Designing a minibinder against a TetR family regulator

How can a small helical protein cover a surface where aromatic and aliphatic side chains lie among charged ones? Burying nonpolar groups is generally favorable, but polar groups that lose their water need new partners. This site on a TetR family transcriptional regulator from Gluconacetobacter poses that problem for a 72-residue minibinder. All structures and outcomes here come from computation, and none from experiment.

Target sequence: MVSRIALTPARIVDAALAMVDKGGLRALTMRALGARLGVEAMSLYHHVRNRDELLDLLVERILSEAAADDLPASGDWQAWLRRVATRYREILRAHPALAPEIAVRPARSPAAWRQLEAGAAILREVGFSPARSFYILNTLGMFVMGHVLAETGGTLEPASETPRTGTHDEIFAFGLSAFLSGCAMMLAERPDHRQEPHACPT

Starting binder sequence: GRRREKEELERAVAEIEEAAYDDDNDDDERRAVAAAALRLADEILESDDIDSEDIRMIFKLYMIARYLRSKI

Computed backbone of the complex, before any changes:
Amino acid sequence: MVSRIALTPARIVDAALAMVDKGGLRALTMRALGARLGVEAMSLYHHVRNRDELLDLLVERILSEAAADDLPASGDWQAWLRRVATRYREILRAHPALAPEIAVRPARSPAAWRQLEAGAAILREVGFSPARSFYILNTLGMFVMGHVLAETGGTLEPASETPRTGTHDEIFAFGLSAFLSGCAMMLAERPDHRQEPHACPT
Amino acid sequence: GRRREKEELERAVAEIEEAAYDDDNDDDERRAVAAAALRLADEILESDDIDSEDIRMIFKLYMIARYLRSKI
């Protein structure tokens, strides 16, 4: 009966993610995963080479979920960056044990790469240099990751529902707004003081 | 030309990526590959004619270097 439900990469990733969310990275072993799925660990190796590749697949899943269907709209790069940062924060907060892994593991999500490339293109269109387009996207990613790592310290502890002054939401909103304002100011100031092209009389 | 230069960059990135994920690396090898990744990323970033594909290569190289350091 159980063997009639196909073992698929999606089922393996779903089960592994649930295990990590509940018990942290240490809970994820190939043996424990096999037991959860009702298969021998040997069956898992037909789909993933080892635990390290499985962690790469988890990171791919999370990055794909964060990027899903949110490509930049023409003309409003700040609103788009704000949405991407907020969504990325939400996804990382949902998987706090994996946030440090996302910071360092290979990014293999095609959706995340498409989003990154589209974002770079929009920043170029509004006038940022290629280098600044890279700096903005990289810095934003590091800001969100660093914020989430700080706000989820103590990883598997129950969340407090008691409100506190200077909440993580307020800190995140402040940092994001300051960053985007700074980027906008740099765009307004950067016109290179109108370094003139060589003029051809007539 | 530019097409050939771009193909050479793509090949160099692929070689660095393959070297980075070699399970047999020791820490000295990880440091060397990370340095090579950062040098190549700096070369691409300093080019005057960067497109979105070049930006993707820069991000990949930067992430490779970060990954290798996390293993040391």

Mutations are always in the binder. Each variant is made from and compared with the running best, initially the starting design.

Q: What happens on mutating aspartate 23 to asparagine?

A: The mutation is predicted to be tolerated, and the running best stays. This loop residue only grazes target Arg49 in either form, suggesting that its charge matters little.

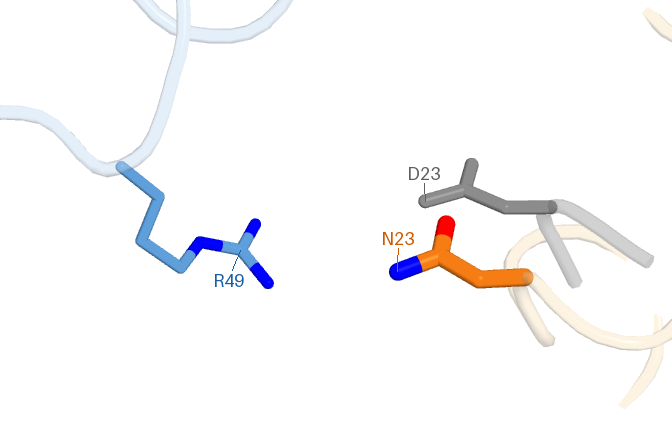
Aspartate 23 to asparagine beside target Arg49, with the old side chain gray, the new one orange and the target blue. The close-ups each come from a single predicted structure, whose polar contacts are dashed; the text goes by what most predictions agree on, which may be fewer bonds.

Q: How does a variant combining tyrosine 21 to serine, aspartate 23 to glutamate, arginine 56 to lysine and phenylalanine 59 to aspartate fare?

A: It ranks lower and cannot be placed reliably on the target. Beforehand, binder Tyr21 rests on target Pro106, and Phe59 in the binder's third helix sits among target Trp113, Leu116, Phe134, Leu137 and Asn138. A carboxylate in that largely nonpolar patch is a plausible cause, although no mutation is isolated.

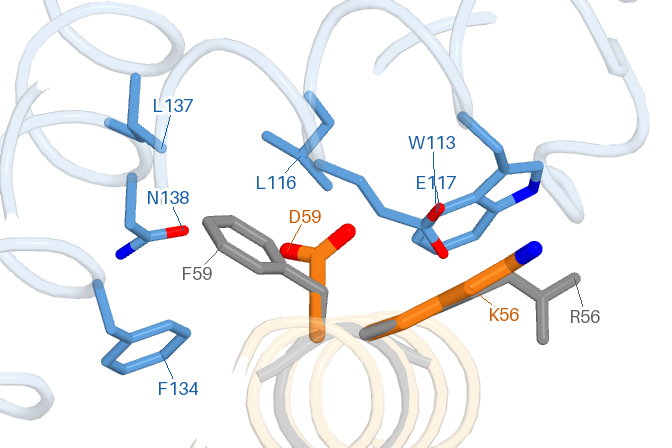
Phenylalanine 59 to aspartate and arginine 56 to lysine, overlaid on the earlier pose, with target Trp113, Glu117 and Phe134.

Q: What follows from changing arginine 56 to valine?

A: The calculation favors it, and it becomes the running best. This third-helix position gives up a salt bridge to target Glu117 but still lies against that residue and Trp113. A compact nonpolar group may suit the spot better than a long, flexible, charged one.

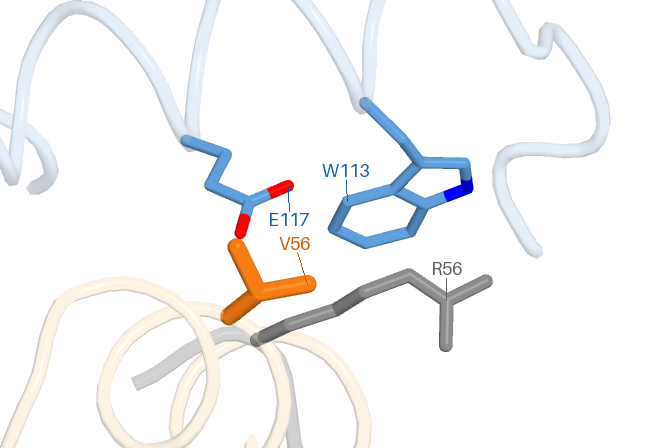
Arginine 56 to valine, with target Trp113 and Glu117.

Q: Where does leucine 45 to isoleucine rank?

A: It ranks about level and is not kept. From the binder's second helix, both isomers touch target Ala131. Isoleucine also reaches target Phe134, without evident benefit.

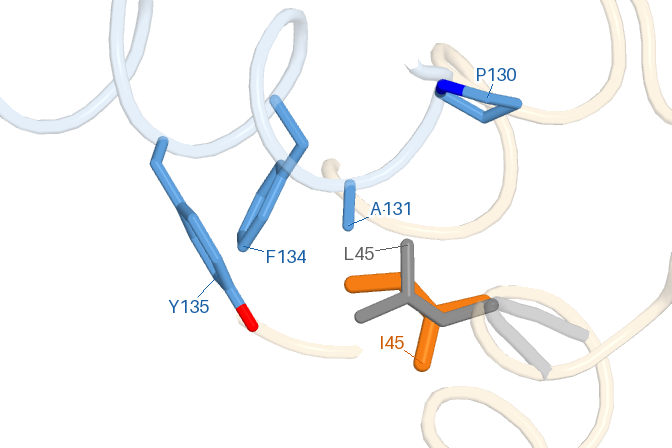
Leucine 45 to isoleucine, with target Ala131 and Phe134.

Q: What is the effect of isoleucine 50 to phenylalanine?

A: It is predicted to be damaging. The binder's loop isoleucine leans on target Pro130, whereas the variant has no dependable placement. The larger ring may not fit there.

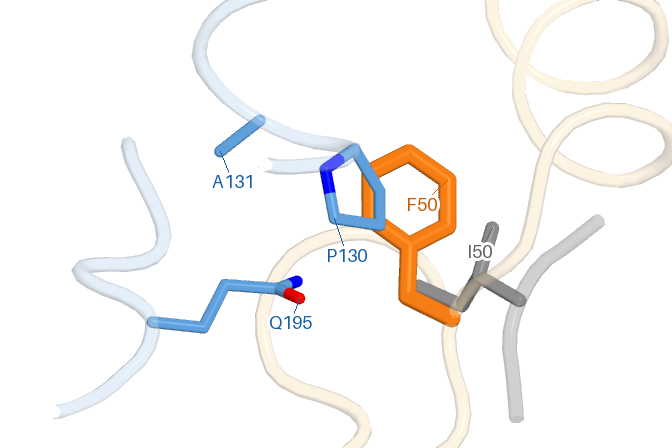
Isoleucine 50 to phenylalanine, with target Pro130 and Ala131.

Q: What about glutamate 53 to glutamine, isoleucine 55 to phenylalanine, isoleucine 58 to valine and arginine 66 to glutamine together?

A: The variant is far inferior by the score, and its docking is uncertain. In the running best, Ile55 fits against target Ala120, Arg124 and Phe134, while binder Arg66 hydrogen-bonds to the backbone of target Ala103. Crowding at the former or lost reach at the latter could contribute.

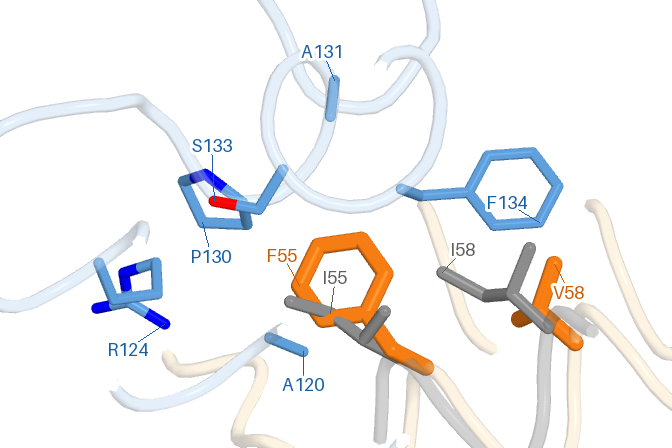
Isoleucine 55 to phenylalanine and isoleucine 58 to valine, with target Ala120, Arg124 and Phe134.

Q: How do glutamate 53 to leucine, phenylalanine 59 to tyrosine, lysine 60 to valine and tyrosine 67 to lysine fare jointly?

A: They are disfavored by the calculation. Binder Leu53 removes a like-charge pairing with target Glu117 and touches target Trp113, but the ring at binder position 59 loses target Trp113 and Leu137. Binder Lys67 also brings positive charge near target Arg105. These costs may outweigh the gain.

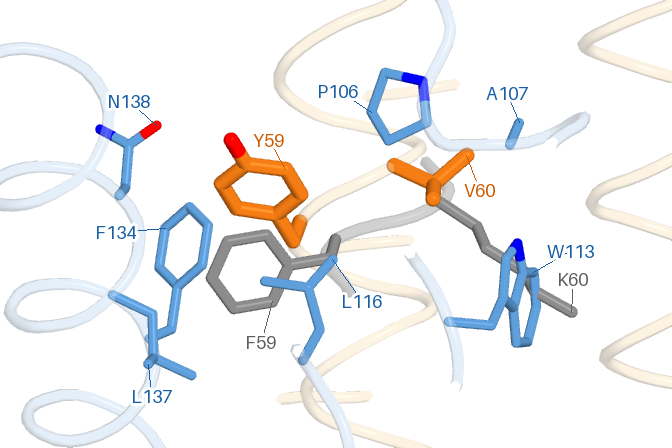
Phenylalanine 59 to tyrosine and lysine 60 to valine, with target Trp113, Phe134 and Leu137.

Q: What does tyrosine 62 to serine do?

A: The rank is essentially unchanged, and tyrosine stays. It has no consistent target contact in the running best, and serine merely brushes target Phe134, so little seems to be lost.

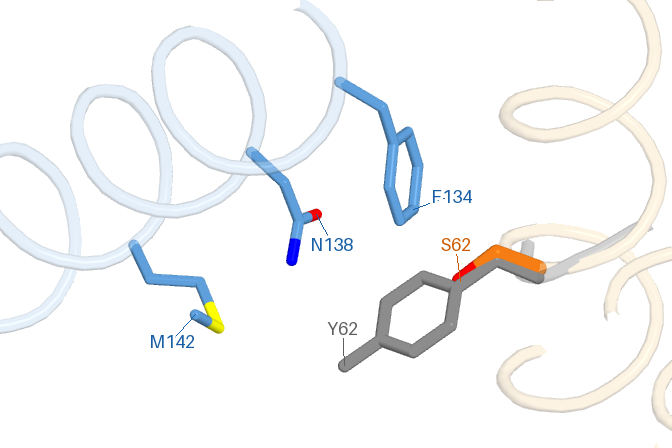
Tyrosine 62 to serine, with target Phe134, Asn138 and Met142.

Q: How does isoleucine 58 to glutamate compare?

A: It is predicted to be tolerated, but is not carried forward. Isoleucine lies on target Phe134, while glutamate only skims target Tyr135. The binder shifts, bringing its Val56 onto target Phe134, which may compensate.

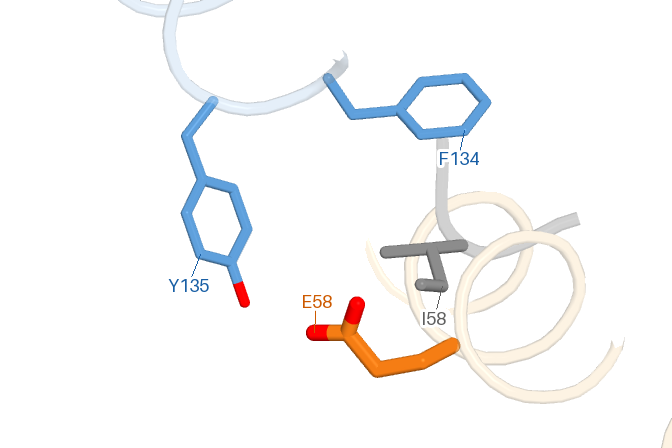
Isoleucine 58 to glutamate, with target Phe134 and Tyr135.

Q: What comes of combining leucine 45 to methionine, valine 56 to alanine, tyrosine 67 to aspartate and lysine 71 to glutamate?

A: This variant ranks far lower, with no trustworthy model of the complex. Binder Ala56 offers target Trp113 less surface, Asp67 removes the binder ring covering target Pro106, and binder Glu71 could repel target Asp52. Their separate effects are unknown.

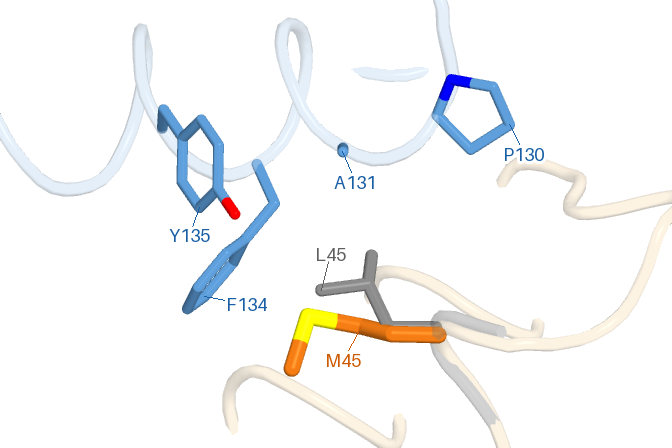
Leucine 45 to methionine, overlaid on the earlier pose, with target Ala131 and Phe134.

Q: What does tyrosine 62 to leucine do?

A: The calculation disfavors it, and the binder's position becomes uncertain. The contacts do not explain this, since the tyrosine has no steady partner and serine is tolerated here.

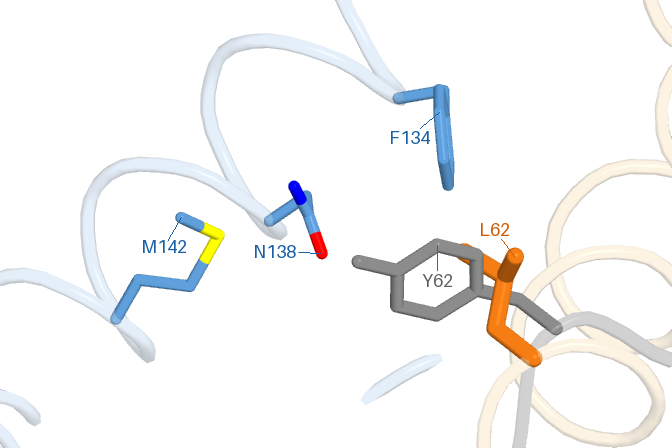
Tyrosine 62 to leucine, with target Phe134, Asn138 and Met142.

Q: Where does a variant with isoleucine 50 to alanine, lysine 60 to tyrosine, methionine 63 to lysine and lysine 71 to arginine rank?

A: It ranks far higher and becomes the running best. Binder Tyr60 extends the old contact with target Trp113 to Pro106 and Arg108 in the target's loop. Where methionine hardly engages, binder Lys63 hydrogen-bonds to the backbone of target Ile102 and Ala103; carbonyls at a helix end are natural partners for an ammonium group.

Binder Arg71 turns a glancing contact with target Asp52 into a salt bridge, despite lying near target Arg105. Binder Ala50 stays on target Pro130 and makes a backbone hydrogen bond to target Arg124. Any of these may help, and none can be credited alone.

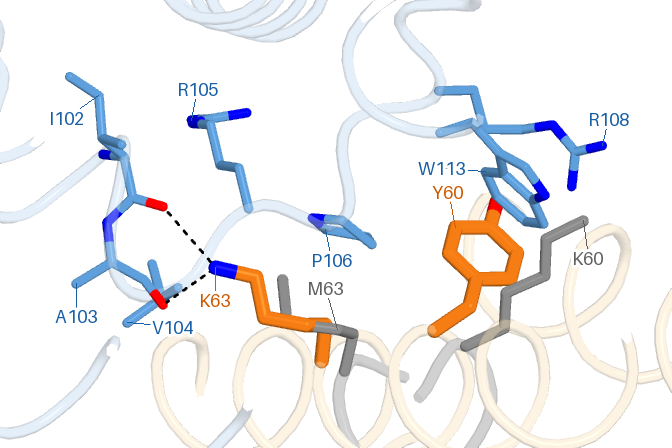
Methionine 63 to lysine and lysine 60 to tyrosine, with target Ile102, Ala103, Pro106, Arg108 and Trp113.

Q: What about leucine 45 to phenylalanine, valine 56 to leucine, tyrosine 60 to tryptophan and tyrosine 67 to histidine?

A: Together they are predicted to be severely damaging. The enlarged side chains keep their partners, but binder His67 lacks tyrosine's hydrogen bond to target Asp52 and its contact with target Arg105. Binder Lys63 also loses its bond to target Ala103. Added bulk apparently cannot make up for these losses.

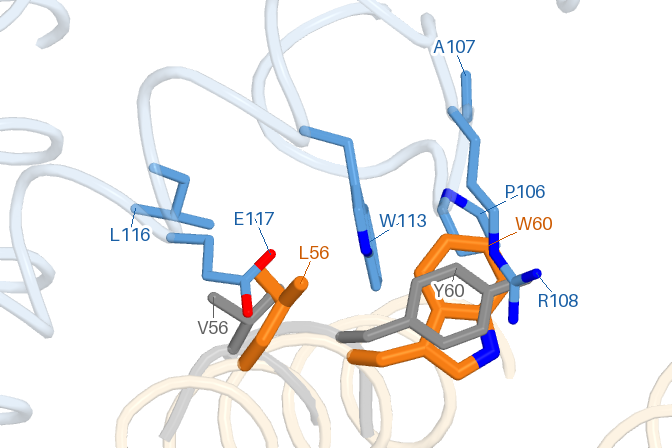
Tyrosine 60 to tryptophan and valine 56 to leucine, with target Pro106, Trp113 and Glu117.

Q: How do isoleucine 55 to serine and tyrosine 67 to tryptophan fare as a pair?

A: The calculation strongly disfavors them. Binder Ile55 nestles among target Ala120, Arg124, Pro130 and Phe134, a patch that small, polar serine scarcely reaches. Binder Trp67 still covers the target's loop but makes no hydrogen bond to target Asp52. Either loss could matter.

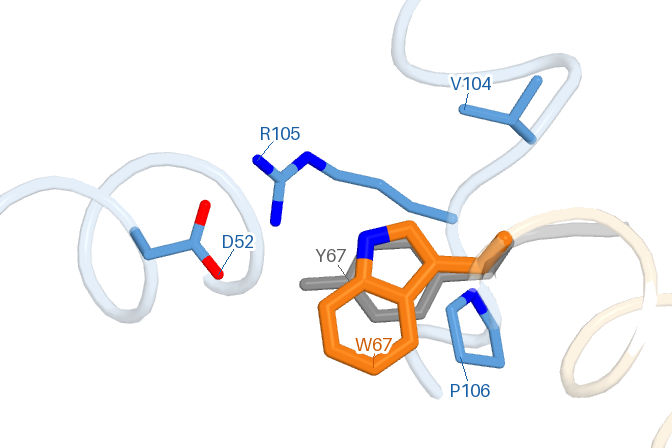
Tyrosine 67 to tryptophan, with target Asp52, Val104, Arg105 and Pro106.

Q: What is the effect of alanine 14 to aspartate?

A: The variant is about equal by the score and is not kept. This first-helix position goes from no lasting contact to a salt bridge with target Arg108. The cost of shedding water may offset the attraction.

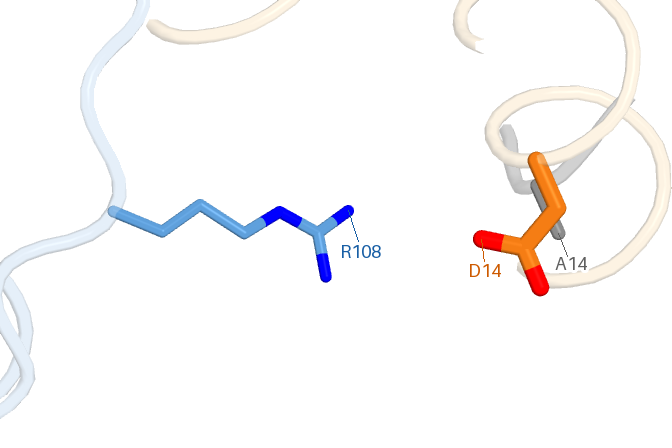
Alanine 14 to aspartate, with target Arg108.

Q: What follows from isoleucine 58 to alanine with tyrosine 62 to histidine?

A: The pair is predicted to be advantageous and is kept. Both positions touch target Phe134 before and after, and binder Asp48 gains a backbone hydrogen bond to target Arg124. Smaller side chains may let the binder settle better, though neither mutation is tested alone.

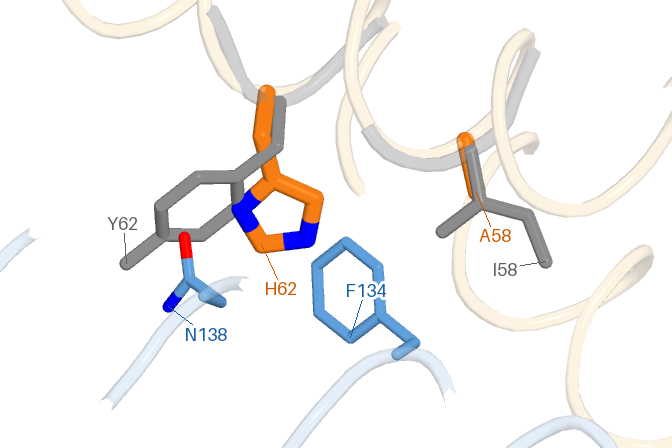
Tyrosine 62 to histidine and isoleucine 58 to alanine, with target Phe134 and Asn138.

This variant is the overall best, ranking far above the start with a confidently predicted interface. It carries the new residues Ala50, Val56, Ala58, Tyr60, His62, Lys63 and Arg71.

Final binder sequence: GRRREKEELERAVAEIEEAAYDDDNDDDERRAVAAAALRLADEILESDDADSEDIVMAFYLHKIARYLRSRI

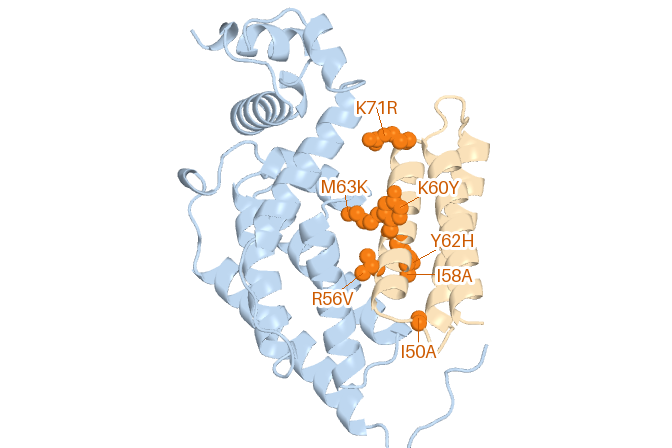
The final complex, with the target pale blue, the binder pale orange and side chains that differ from the start as orange spheres.

The predictions favor an interface carried by the binder's third helix. Its nonpolar center sets Ile55 against target Ala120 and Phe134, compact Val56 against target Trp113, and aromatic Phe59 among target Leu116, Phe134 and Leu137. Of the retained mutations, only valine at 56 is shown to help by itself.

Around that center, the favored combinations place tyrosine at 60 over target Pro106 and Arg108, lysine at 63 toward the target's backbone carbonyls, and tyrosine at 67 and arginine at 71 toward target Asp52. They also pair alanine at 58 with histidine at 62 beside target Phe134.

The calculations argue directly against phenylalanine at binder position 50 and leucine at 62. Less certainly, because the mutations come in groups, they discourage replacing binder Ile55, Phe59 or Tyr67. An extra salt bridge or a larger side chain does not by itself ensure better predicted binding.